The starting design is a 64-residue helical minibinder that lays its first helix against small ribosomal subunit protein uS15, with its second helix in support.

Target sequence: MYLSPEKKAEIFKQHGEVETNTGSAEGQVALFTYRIAHLTEHLKKNRKDFSTQLSLQKLVGKRRGILAYLYKKDIERYRAIIKALSLRDIIKQK

Starting binder: QDFEGLSPEEVLARISFLNAQDMVREGRSEEEVRRYFEAIRPYHEDYLDKYPDELREIMRALGQ

Backbone model:
């Protein structure tokens, strides 16, 4: 399901240091992680929902791209955000 | 189906194999199964070794 304006602001406040910091890589990763978690839980209960499956694939790819950027640009920021969001170290394993 | 402990990427991969396997068992055409399985290739390609029975059944249906 889709992200309400209130929840979006909470996510960026929590991970972007200010509510309106929507341009930070960490804020974007956190936003995508929230959306990914929602769609993943939906898909676990409705695995034949192919529209949701495709949406989840796109979001996972977008998040991976931002994480790869952080990994190359500032490894300490990368390590911090994957720890904060309890993500596996996906980029290093490639 | 038990998705406990799986990352979103692993969930995508497992669902992909399960859905393709279901399509084969439902009698879907080779073209339909191939089209579906190829559409999700970026997310199941890294997990081929984790689902050997499902992969074998799917590949058999695809003539491989």
């Amino acid at each position: 399901m889709y992200l309400s304006p209130e929840k979006k602001a909470e996510i960026f406040k929590q991970h972007g240091e200010v509510e309106t910091n929507t341009g930070s890589a960490e804020g974007q990763v956190a936003l995508f992680t929230y959306r990914i978690a929602h769609l993943t839980e939906h898909l676990k209960k409705n695995r034949k929902d192919f529209s949701t499956q495709l949406s989840l694939q796109k979001l996972v790819g977008k998040r991976r791209g931002i994480l790869a950027y952080l990994y190359k640009k500032d490894i300490e920021r990368y390590r911090a955000i994957i720890k904060a969001l309890s993500l596996r170290d996906i980029i290093k394993q490639k | 189906q038990d998705f406990e402990g799986l990352s979103p990427e692993e969930v995508l991969a497992r669902i992909s194999f399960l859905n393709a396997q279901d399509m084969v068992r439902e009698g879907r055409s080779e073209e339909e199964v191939r089209r579906y399985f190829e559409a999700i290739r970026p997310y199941h390609e890294d997990y081929l070794d984790k689902y050997p029975d499902e992969l074998r059944e799917i590949m058999r249906a695809l003539g491989q």

All structures and outcomes here are computed predictions, untested by experiment.

The binder's Pro8, Val11, Leu12 and Ile15 form a nonpolar ridge against target Ile36, Thr40, Leu43 and Leu56. Acids flank it: binder Glu9 and Glu10 pair with target Arg63 and Arg88, while binder Asp22 and Glu26 meet the target loop bearing Arg47 and Lys48. From the binder's second helix, Tyr36 reaches target Phe50 and Gln53, and Tyr43 reaches target Gln57. Each candidate carries swaps in the binder and is compared with its parent, the incumbent, which is the best design so far.

Binding-wise, the Ile15Asn+Asn19Thr+Asp22Tyr candidate is predicted to be impaired. Asn15 adds hydrogen bonds to target Gln53 and the backbone of target Arg47, but Thr19 gives up its predecessor's bonds to that arginine. Tyr22 replaces salt bridges to target Arg47 and Lys48 with packing and a hydrogen bond at the lysine alone. The new neutral contacts apparently cannot repay what is lost at this basic loop.

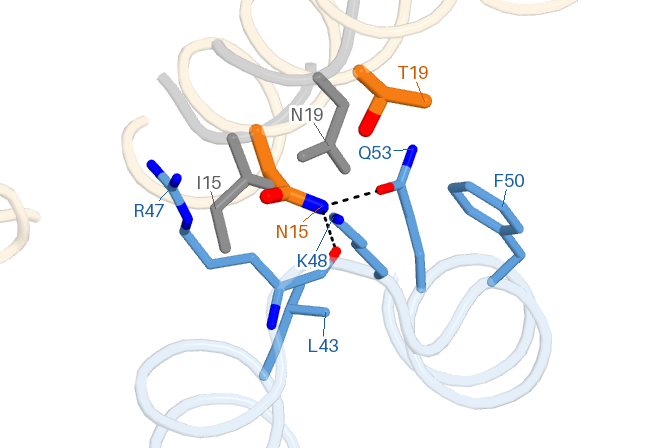
Ile15Asn and Asn19Thr near target Leu43, Arg47, Phe50 and Gln53, with old side chains gray, new ones orange and target residues blue. Throughout, dashed lines are the polar contacts of just the one model drawn; the description keeps to bonds found in a majority of the models.

Glu9Asp+Glu10Pro, applied to this binder, is expected to yield a far looser complex. The glutamates had paired with target Arg63 and Arg88, and the candidate cannot be placed reliably. Aspartate has less reach, and proline removes a charge and may disturb the helix, so either could be responsible.

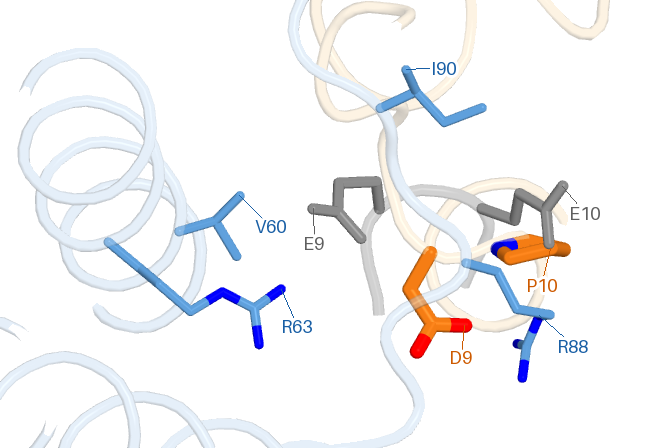
Glu9Asp+Glu10Pro with target Val60, Arg63, Arg88 and Ile90.

The Ser7Pro+Ile15Val+Gln21Arg candidate should, by prediction, bind about as well as the incumbent. Val15 preserves the packing against target Leu43 and Arg47, while Arg21 brings a like charge near the latter. Pro7 settles against target Arg88, which loses its salt bridge to binder Glu10. Gains and losses may cancel, and the starting design stays.

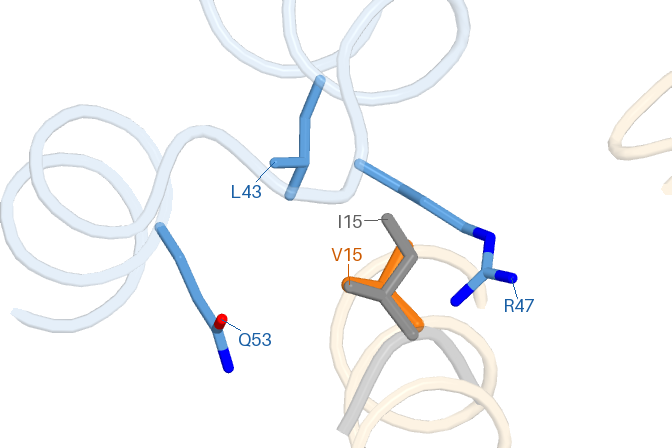
Ile15Val with target Leu43, Arg47 and Gln53.

The modelled interaction between the target and the Pro8Phe+Glu10Gln candidate suffers. Phe8 extends the contact with target Ile36 to neighboring Ala37, but neutral Gln10 lets go of target Arg88. That bridge also disappears in the previous candidate without net harm, so removing a proline suited to the start of a helix may matter too.

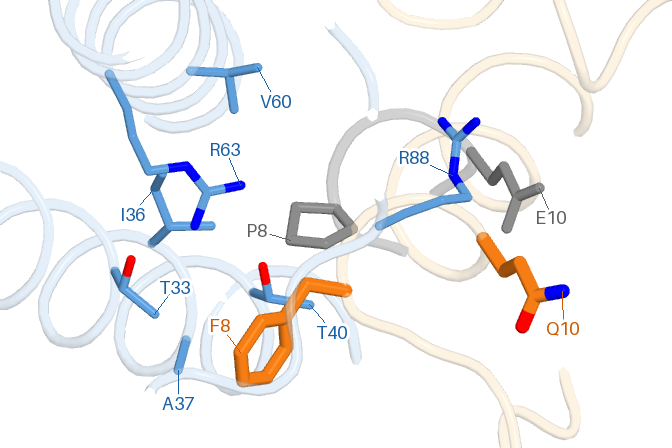
Pro8Phe+Glu10Gln with target Ile36, Ala37, Thr40 and Arg88.

For Ser7Pro+Ile40Thr+Leu55Ile, predicted binding is greatly improved, and this candidate becomes the incumbent. The contacts do not explain so large a gain. Pro7 and Ile55 make no lasting contact, and Thr40, like the isoleucine before it, only grazes target Gln53 and Gln57. Elsewhere, binder Pro8 gains packing against target Thr40, and binder Tyr43 loses its bond to the target backbone. No single swap can be credited.

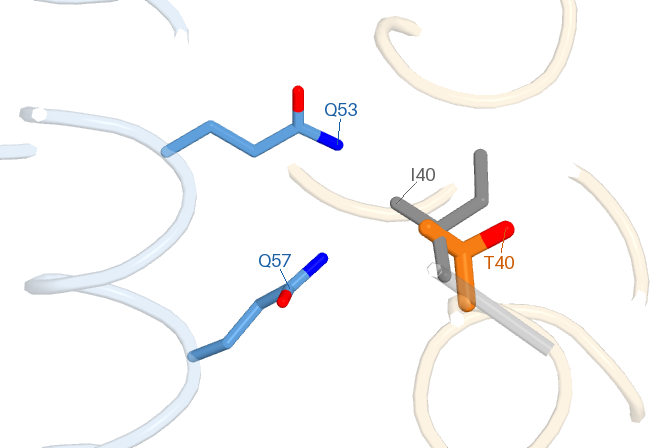
Ile40Thr beside target Gln53 and Gln57.

Glu9Leu+Ile15Thr, applied to the new incumbent, yields a looser binder in the prediction. Leu9 trades the salt bridge with target Arg63 for nonpolar contact with target Val60 and Ile90. Thr15 still meets target Leu43 and Arg47 but brings a hydroxyl into the ridge. Both the lost charge and the added polarity are plausible costs.

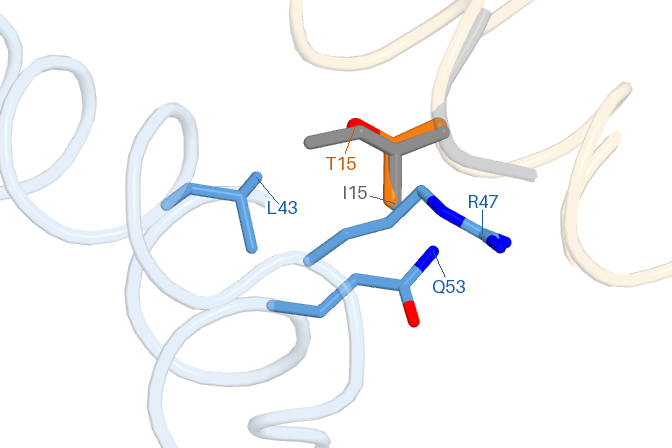
Ile15Thr with target Leu43, Arg47 and Gln53.

The Ser16Thr+Val33Ile+Ala39Pro candidate is expected to bind far less tightly than the incumbent. Thr16 keeps the serine's hydrogen bond to target Gln53, and the other two positions have no stable target contact before or after. With the interface little altered, a likely cause is proline distorting the binder's second helix.

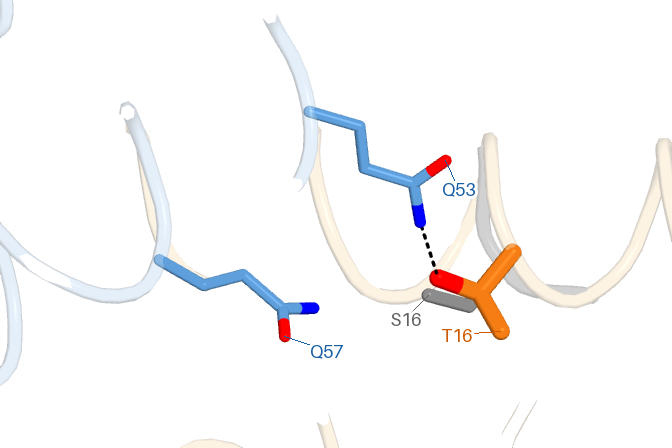
Ser16Thr beside target Gln53 and Gln57.

With Val11Leu+Ile15Glu, the computed interaction suffers badly, and no dependable binding arrangement emerges. Binder Val11 had fitted against target Thr40 and Lys44, and Ile15 against target Leu43 and Arg47. Leucine may crowd the first site, while glutamate would put a charge against nonpolar surface in the second.

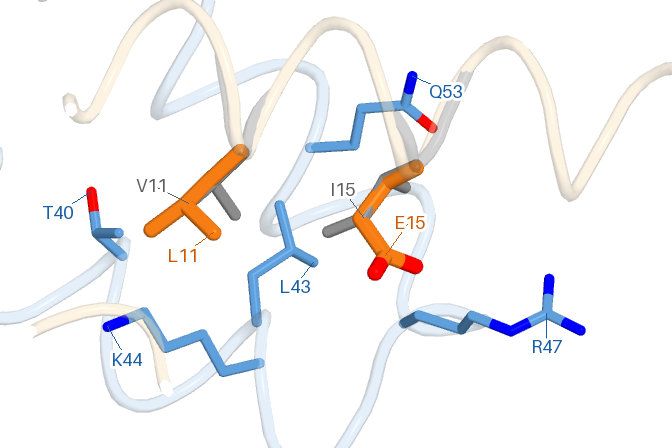
Val11Leu+Ile15Glu laid onto the earlier design's pose, with target Thr40, Leu43, Lys44 and Arg47.

In predicted binding, the Phe3Tyr+Tyr43Glu candidate is impaired. Tyr3 rests on target Lys44 as phenylalanine did. Glu43 still touches target Gln57 and gains a hydrogen bond to target Gln53, but these glutamines lose their contacts with binder Leu12 and Ser16, respectively. The new bond may simply displace an existing one.

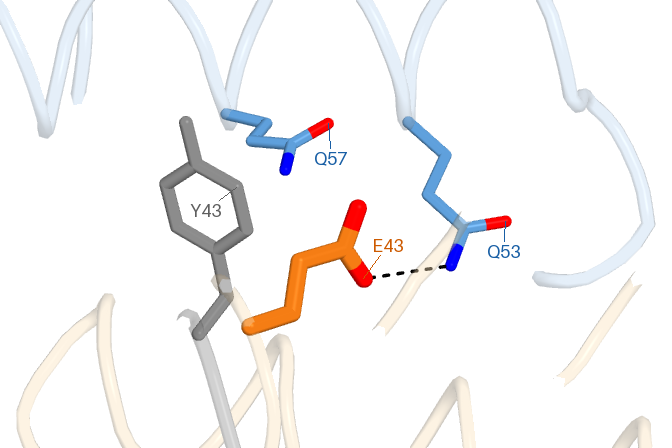
Tyr43Glu with target Gln53 and Gln57.

Tyr36Phe+Asp46Leu yields what is modelled as a much looser binder. Phe36 lies against target Phe50, Gln53 and Leu54 and bonds to the glutamine through its backbone, having no hydroxyl to offer. That glutamine also switches from binder Ser16 to Asn19. Leu46 loses the aspartate's faint contact with target Lys94. Rearranged hydrogen bonds or an exposed nonpolar loop residue could outweigh the added packing.

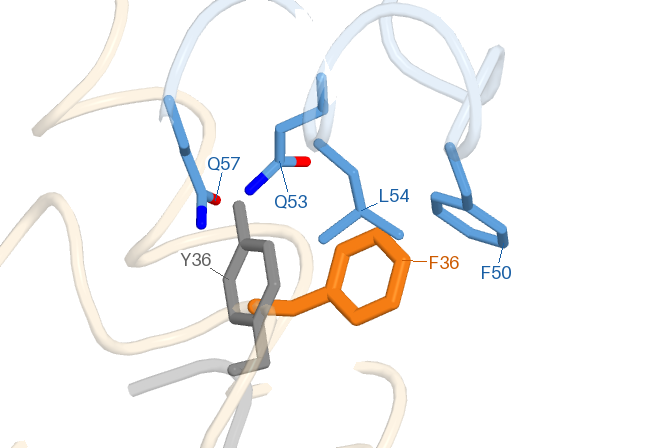
Tyr36Phe, with the old binder laid onto the new pose, near target Phe50, Gln53 and Leu54.

The Glu9Asp+Val11Met candidate is predicted to bind far less tightly than the incumbent. Asp9 keeps its charge but loses the bridge to target Arg63, suggesting that reach matters. Met11 retains contact with target Thr40 and Lys44, though its bulk may be what separates binder Pro8 from that threonine.

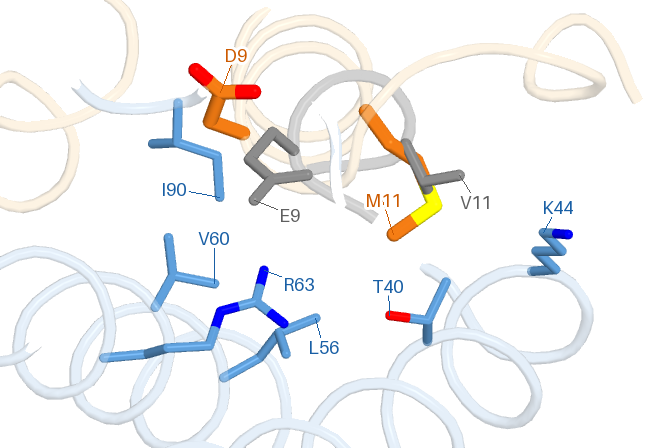
Glu9Asp+Val11Met with target Thr40, Lys44, Val60 and Arg63.

The predicted interaction with the Leu12Ser+Ile15Trp+Ser16Leu candidate suffers severely, leaving its placement uncertain. Binder Leu12 had covered target Leu56, Gln57 and Val60, a patch probably too broad and nonpolar for serine. Tryptophan may overfill the space by target Leu43 and Arg47, and the Leu16 side chain cannot hydrogen-bond to target Gln53.

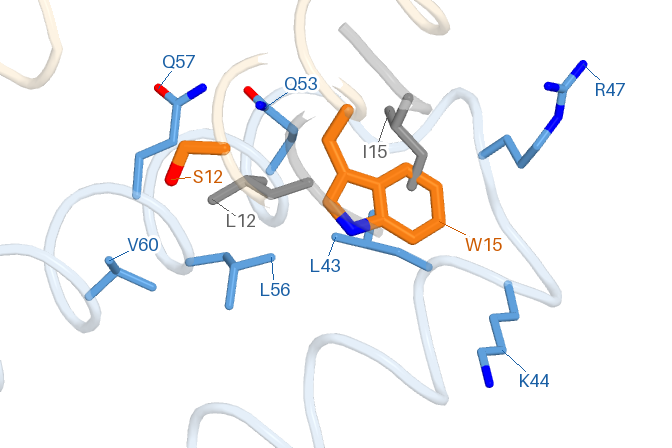
Leu12Ser and Ile15Trp with target Leu43, Arg47, Leu56, Gln57 and Val60.

Binding-wise, the Ile15Val+Gln21Arg candidate is computed to be improved, and it becomes the incumbent. The smaller Val15 maintains contact with target Leu43 and Arg47. Arg21, replacing a glutamine with no stable partner, sits near the same arginine, which would ordinarily repel it. These contacts leave the gain unexplained. Together with Ser7Pro, the pair made little difference to the starting design, so its value seems to depend on context.

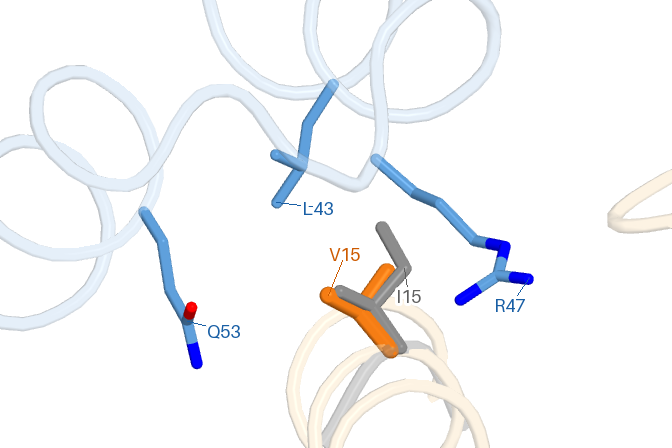
Ile15Val beside target Leu43, Arg47 and Gln53.

Phe3Gln+Leu18Glu+Tyr36Ile, applied to this incumbent, yields far looser predicted binding. Glu18 adds a salt bridge to the existing contact with target Arg47. However, Gln3 leaves target Lys44, Ile36 leaves target Phe50 and Gln53, and binder Glu9 parts from target Arg63. The new ion pair appears a poor exchange for the aromatic contacts.

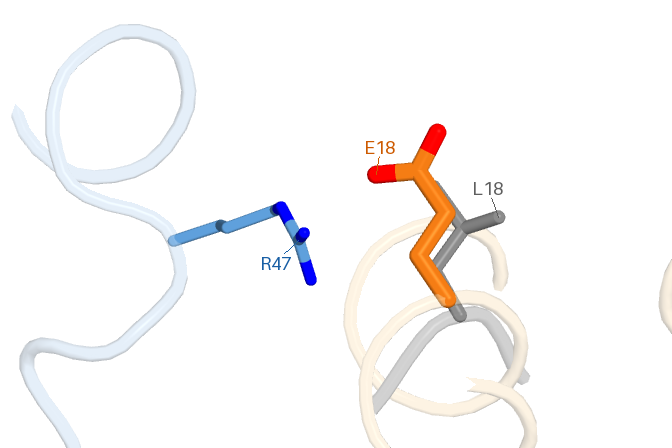
Leu18Glu beside target Arg47.

The Leu6Glu+Glu26Tyr+Tyr36Leu candidate should, as modelled, bind much less tightly than the incumbent. Glu6 only brushes target Lys44, as leucine did, and Tyr26 forfeits the bridge to target Lys48. Leu36 still touches target Phe50 but drops the bond to target Gln53. The binder shifts, also losing its Phe3 packing and Glu9 salt bridge, perhaps because those polar links had helped hold it in register.

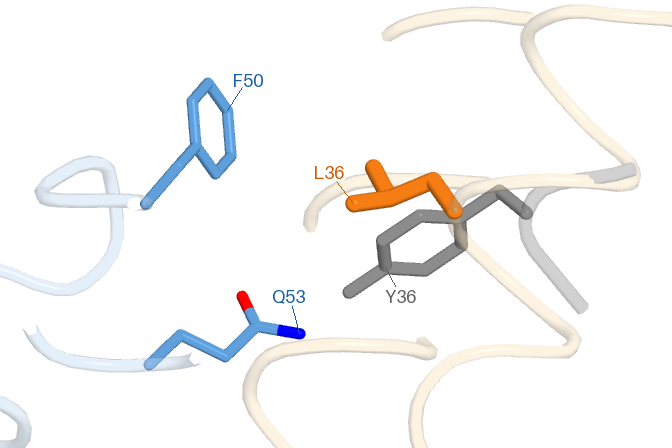
Tyr36Leu with target Phe50 and Gln53.

The computed interaction between the target and the Phe3Asp+Asp22Trp+Tyr36Thr candidate suffers greatly. Neither Asp3 nor Thr36 keeps the contacts of the ring it replaces. Trp22 leans on target Lys48 but cannot reproduce the salt bridges to it and target Arg47, and binder Asn19 loses a bond to that arginine. The damage is probably spread across several sites.

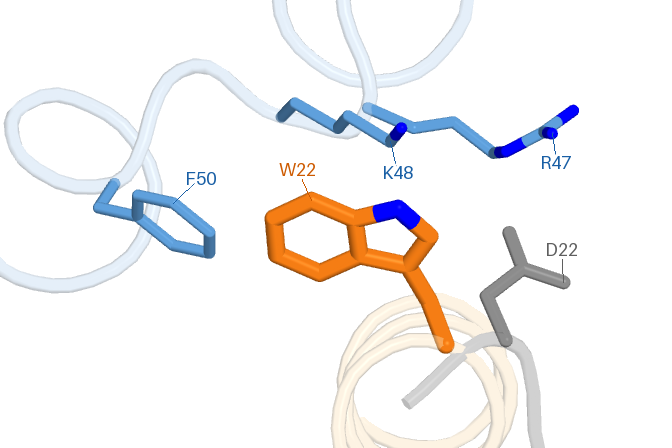
Asp22Trp with target Arg47, Lys48 and Phe50.

For Tyr43Asn+Asp46Trp, binding is predicted to be impaired. Asn43 stays against target Gln57 and adds a hydrogen bond, while Trp46 touches target Lys94 without the aspartate's salt bridge. Losing that charge pair, or the broad tyrosine ring, may cost more than the new bond returns.

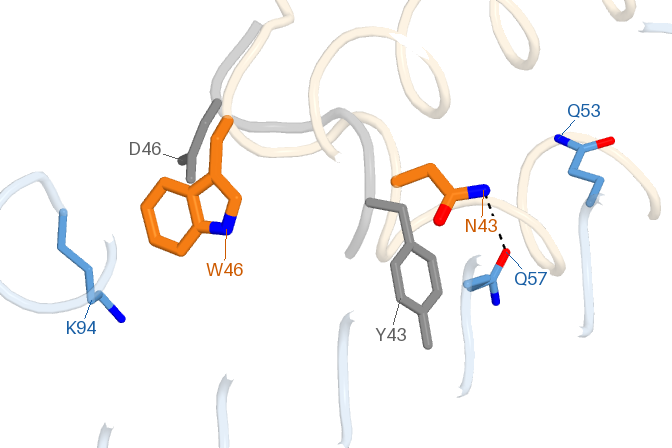
Tyr43Asn+Asp46Trp with target Gln53, Gln57 and Lys94.

The best design overall carries Ser7Pro+Ile15Val+Gln21Arg+Ile40Thr+Leu55Ile. Its interface is modelled with confidence, and it is predicted to bind far better than the starting design.

Final binder: QDFEGLPPEEVLARVSFLNARDMVREGRSEEEVRRYFEATRPYHEDYLDKYPDEIREIMRALGQ

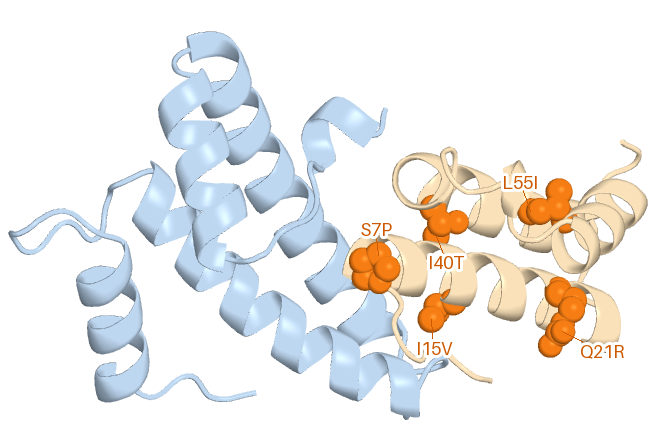
The whole final complex, with the target pale blue, the binder pale orange and side chains that differ from the start as orange spheres.

Against this target, the predictions favor a ridge of modest nonpolar side chains on the binder's first helix: Pro8, Val11, Leu12, and valine or isoleucine at position 15. Around it they favor acids that reach the target's basic residues, with Glu9 for target Arg63, Asp22 and Glu26 for the target's Arg47 and Lys48 loop, and Asp46 for target Lys94. The bridge from binder Glu10 appears dispensable and is absent from the final interface.

Binder Asn19 supplies hydrogen bonds to target Arg47, and binder Ser16 and Tyr36 to target Gln53. The binder's rings at positions 3, 36 and 43 rest on target Lys44, Phe50 and Gln57, respectively. Every candidate that replaces Tyr36 fares far worse, although none changes it alone. The predictions also favor retaining the binder's Pro7, Thr40 and Ile55 as a set, and Val15 with Arg21, even though contacts do not explain their benefit. As far as grouped swaps can show, they disfavor bulky or polar replacements in the ridge, proline within the second helix, and shortening or neutralizing the acids that hold the rim.